Designing a minibinder against a GCN5 family acetyltransferase

The target is a GCN5 family acetyltransferase from Vibrionaceae.

Target sequence: MKFARKFECSSFVFTPIEIADAVYLLTAVNSDLFSESLPLANIKTLTQAENWCSNRMSEWNMGKCYVWSCRRLHNSQVIGQVTLLPQENRLALAYWVNPEFWGHGLATQMCKALLSHVRSSGYQGSIWAGVHSWNSRSSSVLKKLGFEQIVSNSENTAEYSLEIVC

Starting binder sequence: KIRIEIIIFKKKGDDDDDDLFKVSVILRDKNGNIDGFYYFYMNASGDIDPKSLLGLSDDDKEVIEKLKRFALAFFLL

Predicted complex (target, then binder):
């Protein structure tokens, strides 16, 4: 499955991850509001953030992971990133939003645009998302997007699935 | 039919070492029986700790790389 490198909706343009995006990631994960329990919160230096971006770029070129930076159309400000991870029988979805932009429905809007892009790409099948059990913010976003909670074998995670049929 | 259970536990590094995450993966068949078990360590950037690959065959290393892809979704939320 191959996705367009750039796509947009009414509010956002999505561009492929690049090394220059490391500063946006670093800023977001070092916010006092960003949970220290999230693995991304362990990115403390620009070099670590650049390594994260570099790894995701390499994976994109191999068709193993696709990360877009989500930019507001009016000023090109990066608000977060969305990720699609092809897996054997599904696509895994993940994302982050800079805490500065929380509380305005932007995570839901961002992920809606990603899902519309997936539908437009011709993908048919399930989209899966795993959420830490304590992360009610992300669980709420997934429910608003129409994901249904499925059986999980771990008390530390909640798993969600959405079926794409075209 | 194989279900994949992923458990991630943070292992805090020393002053000189980066923090690592132990990723434990249980593979279960459709009846719930354990069909496989793997673990490895990786950092917050998604790099597998090289020590996790010591002594593994090329086939086992390839399995670990595939399982890392399943675990990355938990790193991104």
């Amino acid at each position: 499955m191959k996705f367009a490198r750039k796509f947009e909706c009414s509010s956002f343009v999505f561009t492929p991850i690049e090394i220059a995006d490391a500063v946006y990631l670093l800023t977001a994960v070092n916010s006092d509001l960003f949970s220290e329990s999230l693995p991304l919160a362990n990115i403390k230096t620009l070099t670590q953030a650049e390594n994260w971006c570099s790894n995701r770029m390499s994976e994109w070129n191999m068709g193993k992971c696709y990360v877009w930076s989500c930019r507001r159309l009016h000023n090109s400000q990066v608000i977060g990133q969305v990720t699609l991870l092809p897996q054997e029988n599904r696509l895994a979805l993940a994302y982050w939003v800079n805490p500065e932009f929380w509380g305005h429905g932007l995570a839901t809007q961002m992920c809606k645009a990603l899902l519309s892009h997936v539908r437009s790409s011709g993908y048919q099948g399930s989209i899966w998302a795993g959420v830490h059990s304590w992360n009610s913010r992300s669980s709420s976003v997934l429910k608003k997007l129409g994901f249904e909670q499925i059986v999980s074998n771990s008390e530390n995670t909640a798993e969600y699935s959405l079926e794409i049929v075209c | 039919k194989i279900r994949i259970e992923i458990i991630i536990f943070k292992k805090k590094g020393d002053d000189d070492d980066d923090d690592l995450f132990k990723v434990s993966v249980i593979l279960r068949d459709k009846n719930g029986n354990i069909d496989g078990f793997y673990y490895f360590y990786m950092n917050a950037s998604g790099d597998i700790d090289p020590k996790s690959l010591l002594g593994l065959s090329d086939d086992d290393k390839e399995v670990i790389e595939k399982l890392k892809r399943f675990a990355l979704a938990f790193f991104l939320l």

Every structure and outcome here reflects a computed view of the interface, not a laboratory measurement.

Round 1. Is there any binding benefit from changing the binder's S to L at position 45 and F to Q at position 75? None; the pair is a predicted liability. The binder cannot be placed reliably with or without these loop and helix substitutions, so contacts offer no explanation. The starting sequence remains the working design.

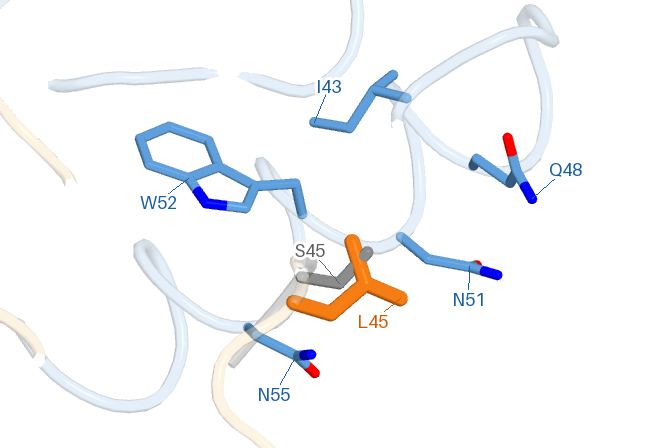
S to L at position 45 (old side chain gray, new orange), with target I43, Q48 and W52 in blue. These views use one predicted model apiece and draw its polar contacts as dashes; the text follows the consensus of the predictions, so the two can differ.

Round 2. Would S to V at position 45 make binding worse or better? Better, by prediction, and V45 is kept. The binder now has a credible pose, with this loop residue against target I43, Q48, N51 and W52 and its backbone hydrogen-bonded to N55 and R56. Valine's compact, nonpolar branches probably supply packing that serine cannot.

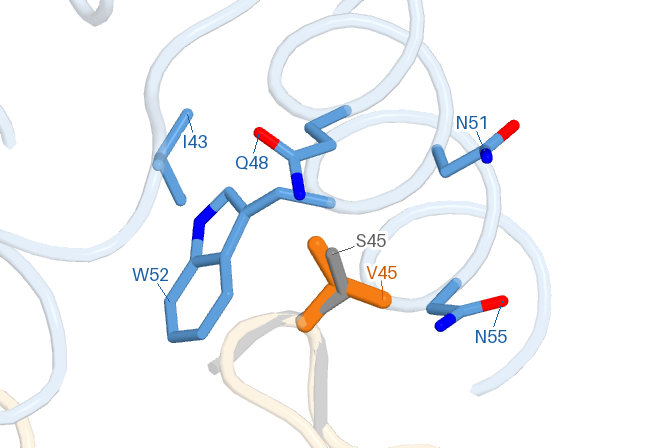
S to V at position 45, with target I43, Q48, N51 and W52.

Round 3. Is the binder improved by E to H at position 5 with F to T at position 70? Apparently not; predicted binding is similar, and neither is adopted. Strand residue H5 adds a hydrogen bond to target N153's backbone, while helix residue T70 trades packing for a hydrogen bond with target Q87. Losses elsewhere, including binder R3's hold on N153, may offset these.

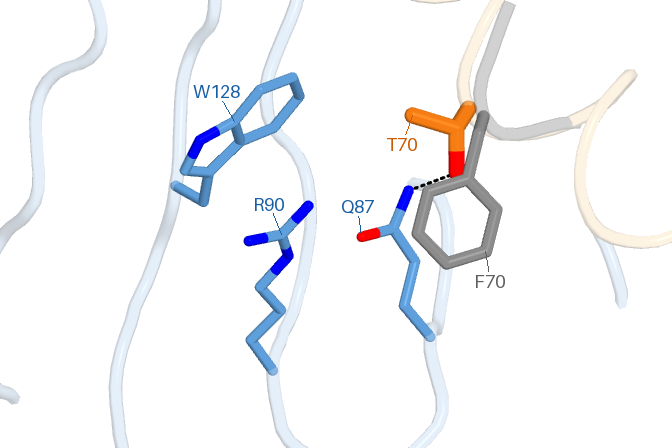
F to T at position 70, with target Q87, R90 and W128.

Round 4. Is D to V at position 47 with F to Y at position 70 favourable or unfavourable? Strongly unfavourable in the prediction, so both are dropped. No reliable pose remains. Valine cannot reproduce the hydrogen bond from binder loop residue D47 to target N55, but either substitution could be responsible.

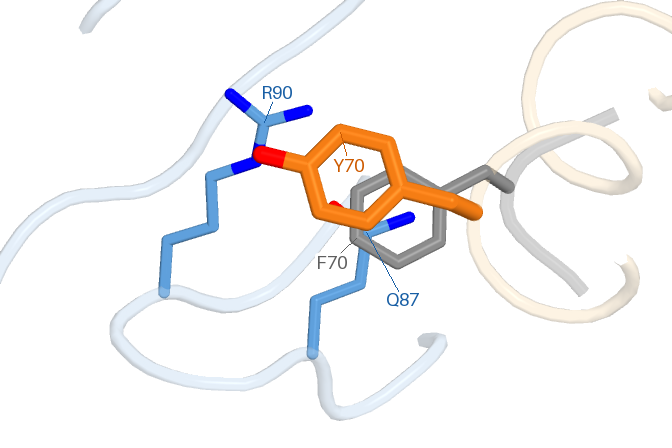
F to Y at position 70, with target Q87 and R90.

Round 5. Which binds more strongly, the working design or a variant with D to H at position 47? The working design, by a wide predicted margin, so D47 stays. This substitution alone makes the pose uncertain, suggesting that a bulky ring cannot replace the carboxylate beside target N55.

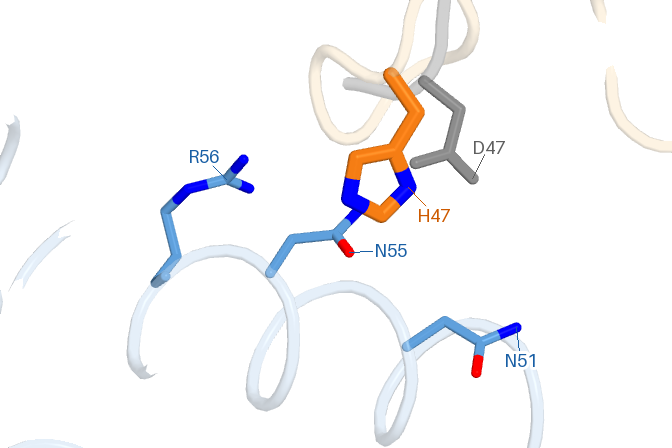
D to H at position 47, laid onto the earlier pose, with target N51, N55 and R56.

Round 6. What does R to D at position 69 do to the interaction? It greatly loosens the modelled interaction and is rejected. Binder helix residue R69 rests against target K64 despite their shared positive charge, yet reversing that charge leaves no dependable pose. Arginine's reach may matter more than the repulsion.

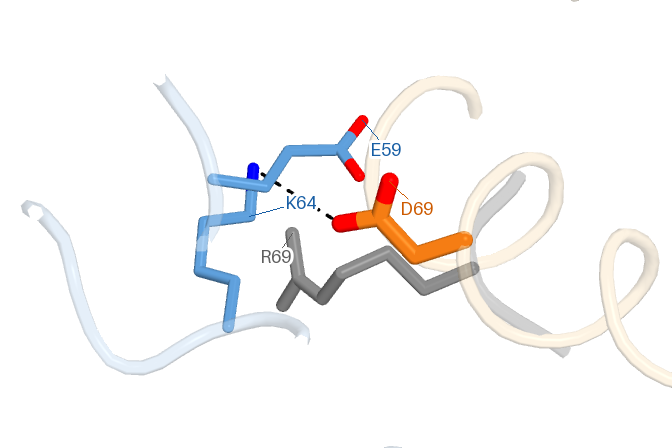
R to D at position 69, with target E59 and K64.

Round 7. Is there any benefit from F to W at position 75 with L to N at position 77? Yes, a predicted one, and both carry forward. The larger W75 ring keeps touching target P39 and also reaches W52. At the binder's tip, N77's amide adds hydrogen bonds to the backbone of target L93, Y95 and G130. Either substitution, or both, could explain the gain.

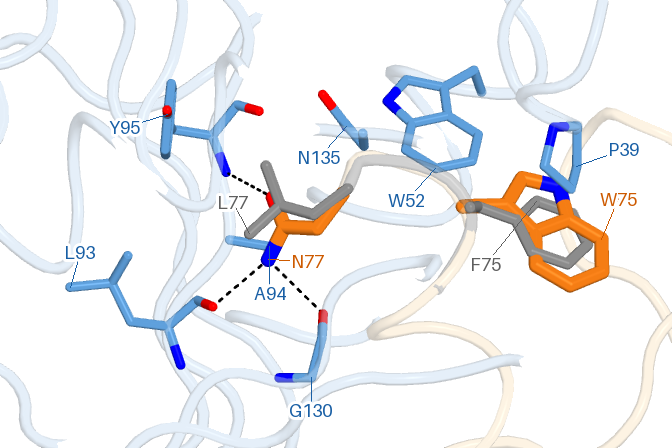
F to W at position 75 and L to N at position 77, with target P39, W52, Y95 and G130.

Round 8. Would F to L at position 74 with W to M at position 75 make binding worse or better? Worse, as modelled, so both rings stay. L74 still packs against target G130 but no longer against W128, V131, H132 or T157, and M75 loses target W52. Broad aromatic faces seem to cover this surface better.

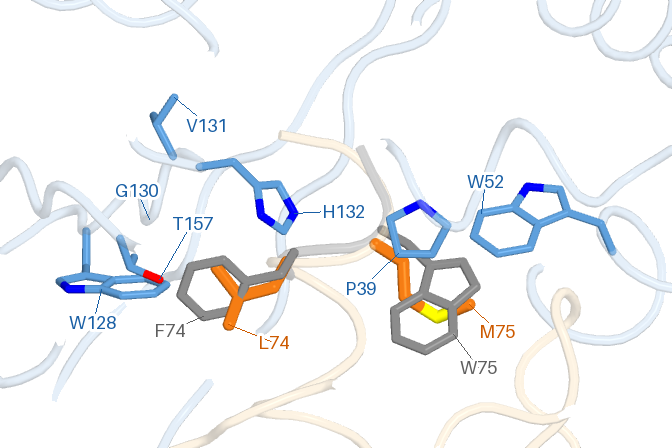
F to L at position 74 and W to M at position 75, with target P39, W52, W128 and G130.

Round 9. Is the binder improved by N to D at position 77? Apparently not; predicted binding worsens sharply, and N77 stays. The pose becomes unreliable. Unlike asparagine, aspartate's side chain cannot donate hydrogen bonds to the target backbone, and its charge is probably costly to bury.

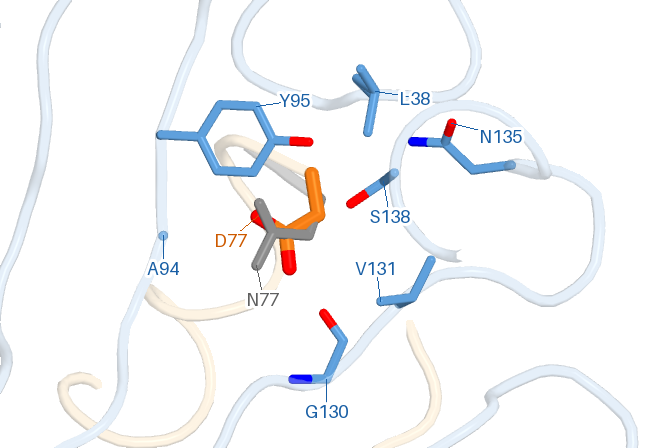
N to D at position 77, with target Y95, G130 and N135.

Round 10. Is L to M at position 76 favourable or unfavourable? Favourable by prediction, and M76 joins the working design. It keeps target W52, A94 and Y95 as neighbours and exchanges L40 for W96. An unbranched, flexible side chain may fit more easily among these rings.

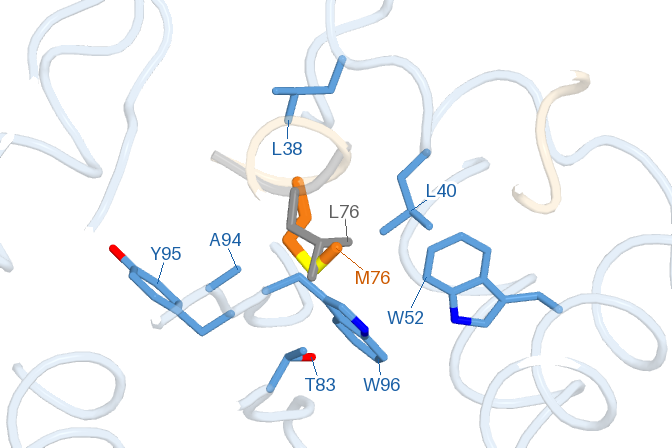
L to M at position 76, with target L40, W52, Y95 and W96.

Round 11. Which binds more strongly, the working design or one with E to P at position 5 and D to E at position 47? Neither; they look equivalent in the prediction, and nothing is adopted. P5 still touches target N153, while E47 preserves the hydrogen bond to target N55, consistent with a preference for a carboxylate there.

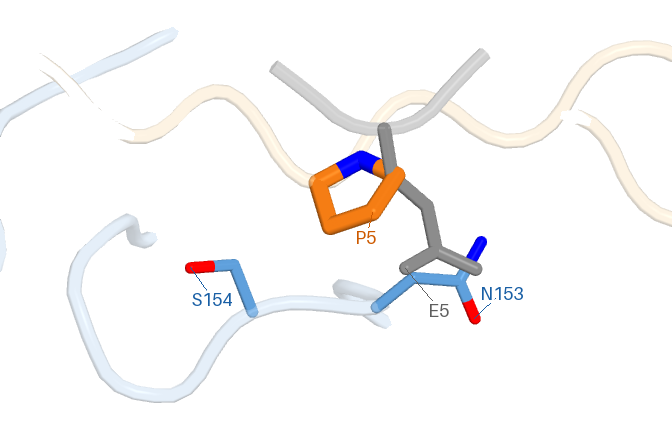
E to P at position 5, with target N153 and S154.

Round 12. What do D to L at position 19 and L to R at position 72 do to the interaction? They loosen it greatly, as computed, and are discarded. Loop residue L19 gains packing against target N42. Helix residue R72 forms a salt bridge with target E59, but loses W52 and puts positive charge beside R56. That trade is a plausible cause, though it is not tested alone.

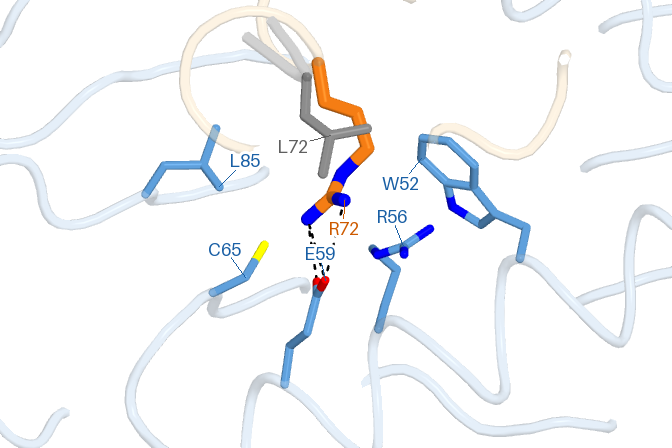
L to R at position 72, with target W52, R56 and E59.

Round 13. Does binding benefit from V to G at position 45? No, it is a predicted liability, and V45 stays. Glycine retains the backbone hydrogen bond to target R56 but loses the one to N55 and all of valine's packing, suggesting that the side chain anchors this loop.

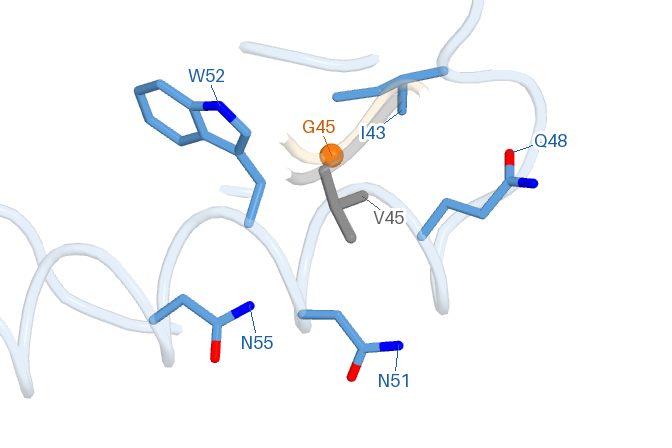
V to G at position 45, with target I43, Q48 and W52.

Round 14. Would F to N at position 21 make binding worse or better? Worse, in the prediction, so F21 remains. This strand residue's ring spans target P39 and N42, whereas asparagine touches only P39. New hydrogen bonds elsewhere apparently fail to compensate.

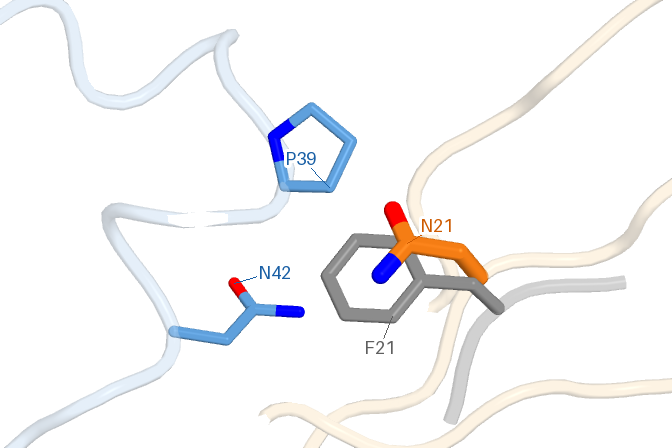
F to N at position 21, with target P39 and N42.

Round 15. Is the binder improved by I to D at position 7? It appears so in the prediction, and D7 is kept. Isoleucine only grazes target S154 and N156, while aspartate hydrogen-bonds to the backbone of E155, N156 and T157. Its strand neighbours I6 and I8 also gain hydrogen bonds. Together these seem to outweigh repulsion from E155 and a lost salt bridge between binder K68 and target E59.

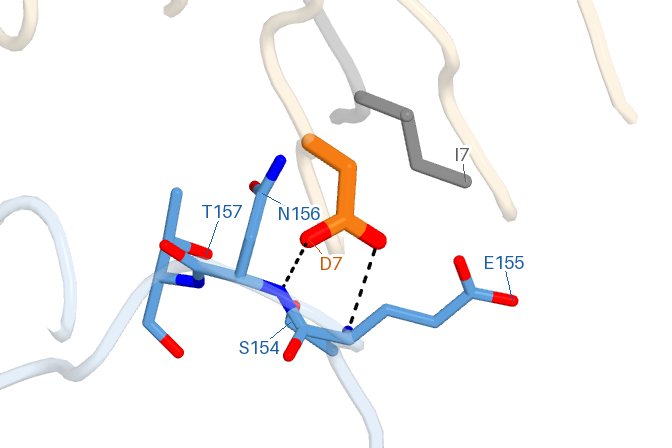
I to D at position 7, with target S154, E155, N156 and T157.

Round 16. Is F to K at position 9 favourable or unfavourable? Unfavourable, as modelled, and F9 stays. Neither side chain makes much contact, so the effect may be indirect: binder I6 and D7 lose hydrogen bonds to target T157 and E155, respectively, although D7 gains one to N156.

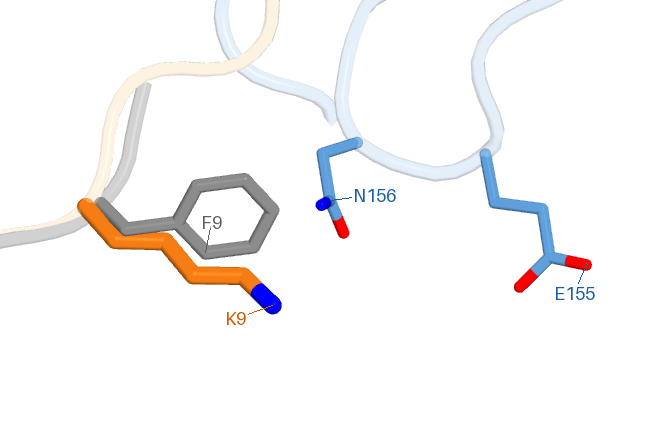
F to K at position 9, with target E155 and N156.

Round 17. Which binds more strongly, the working design or a variant with W to F at position 75? The working design is predicted to be far stronger, so W75 stays. Both residues contact target P39, L40 and W52, so local contacts do not explain the gap. Binder I6 and D7 lose some contacts, hinting at a wider shift.

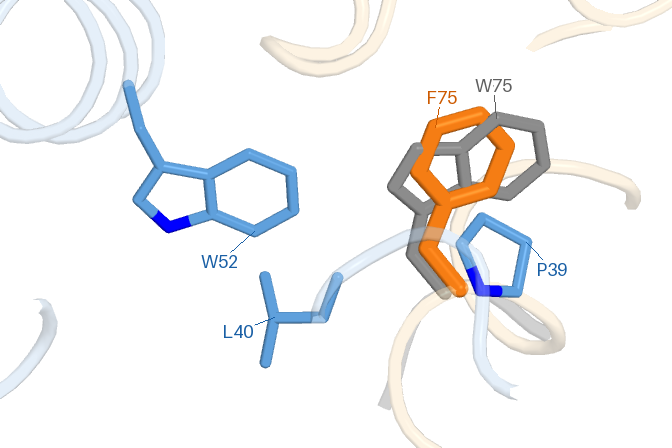
W to F at position 75, with target P39, L40 and W52.

Round 18. What does F to Y at position 9 do to the interaction? Nothing notable; the modelled interaction holds, and F9 is retained. Tyrosine turns a glancing contact with target E155 into packing and a hydrogen bond, without an evident overall gain.

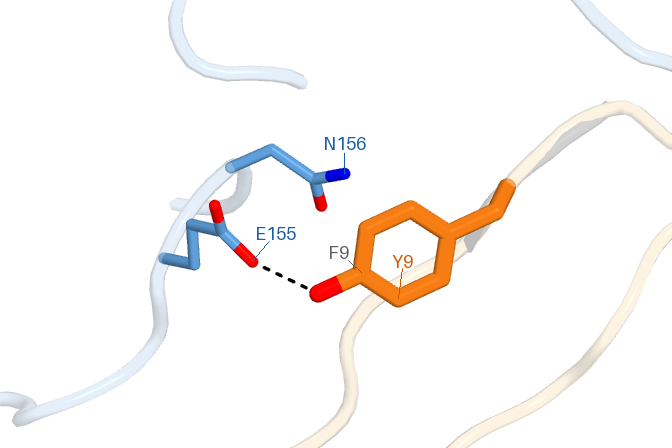
F to Y at position 9, with target E155 and N156.

The best design carries D7, V45, W75, M76 and N77. Its interface is confidently modelled, and it is predicted to bind far better than the start.

Final binder sequence: KIRIEIDIFKKKGDDDDDDLFKVSVILRDKNGNIDGFYYFYMNAVGDIDPKSLLGLSDDDKEVIEKLKRFALAFWMN

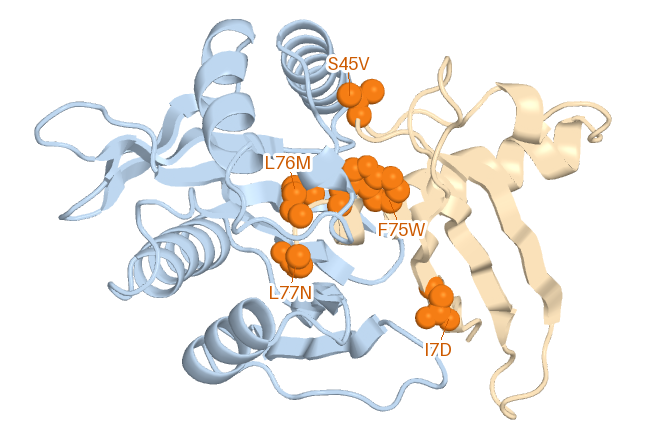
The final complex, with the target pale blue, the binder pale orange and side chains that differ from the start as orange spheres.

The predictions favour a binder whose C-terminal end combines nonpolar packing with a polar tip: L72 against target W52 and R56, aromatic F74 against W128, G130 and V131, tryptophan at 75 against P39 and W52, flexible M76 beside W52 and A94, and a neutral amide at 77 bonding to the target backbone. Elsewhere on the binder, they favour compact, nonpolar V45, a carboxylate at 47 for target N55, long R69 beside target K64, aromatic F21 against target P39 and N42, and aspartate at 7 for the backbone of target E155 to T157.

They disfavour aspartate at binder positions 69 and 77, histidine at 47, lysine at 9, smaller side chains at 21, 45 and 75, and possibly positive charge at 72. On this target, shape and hydrogen bonds to the backbone appear to be better guides than charge pairing alone.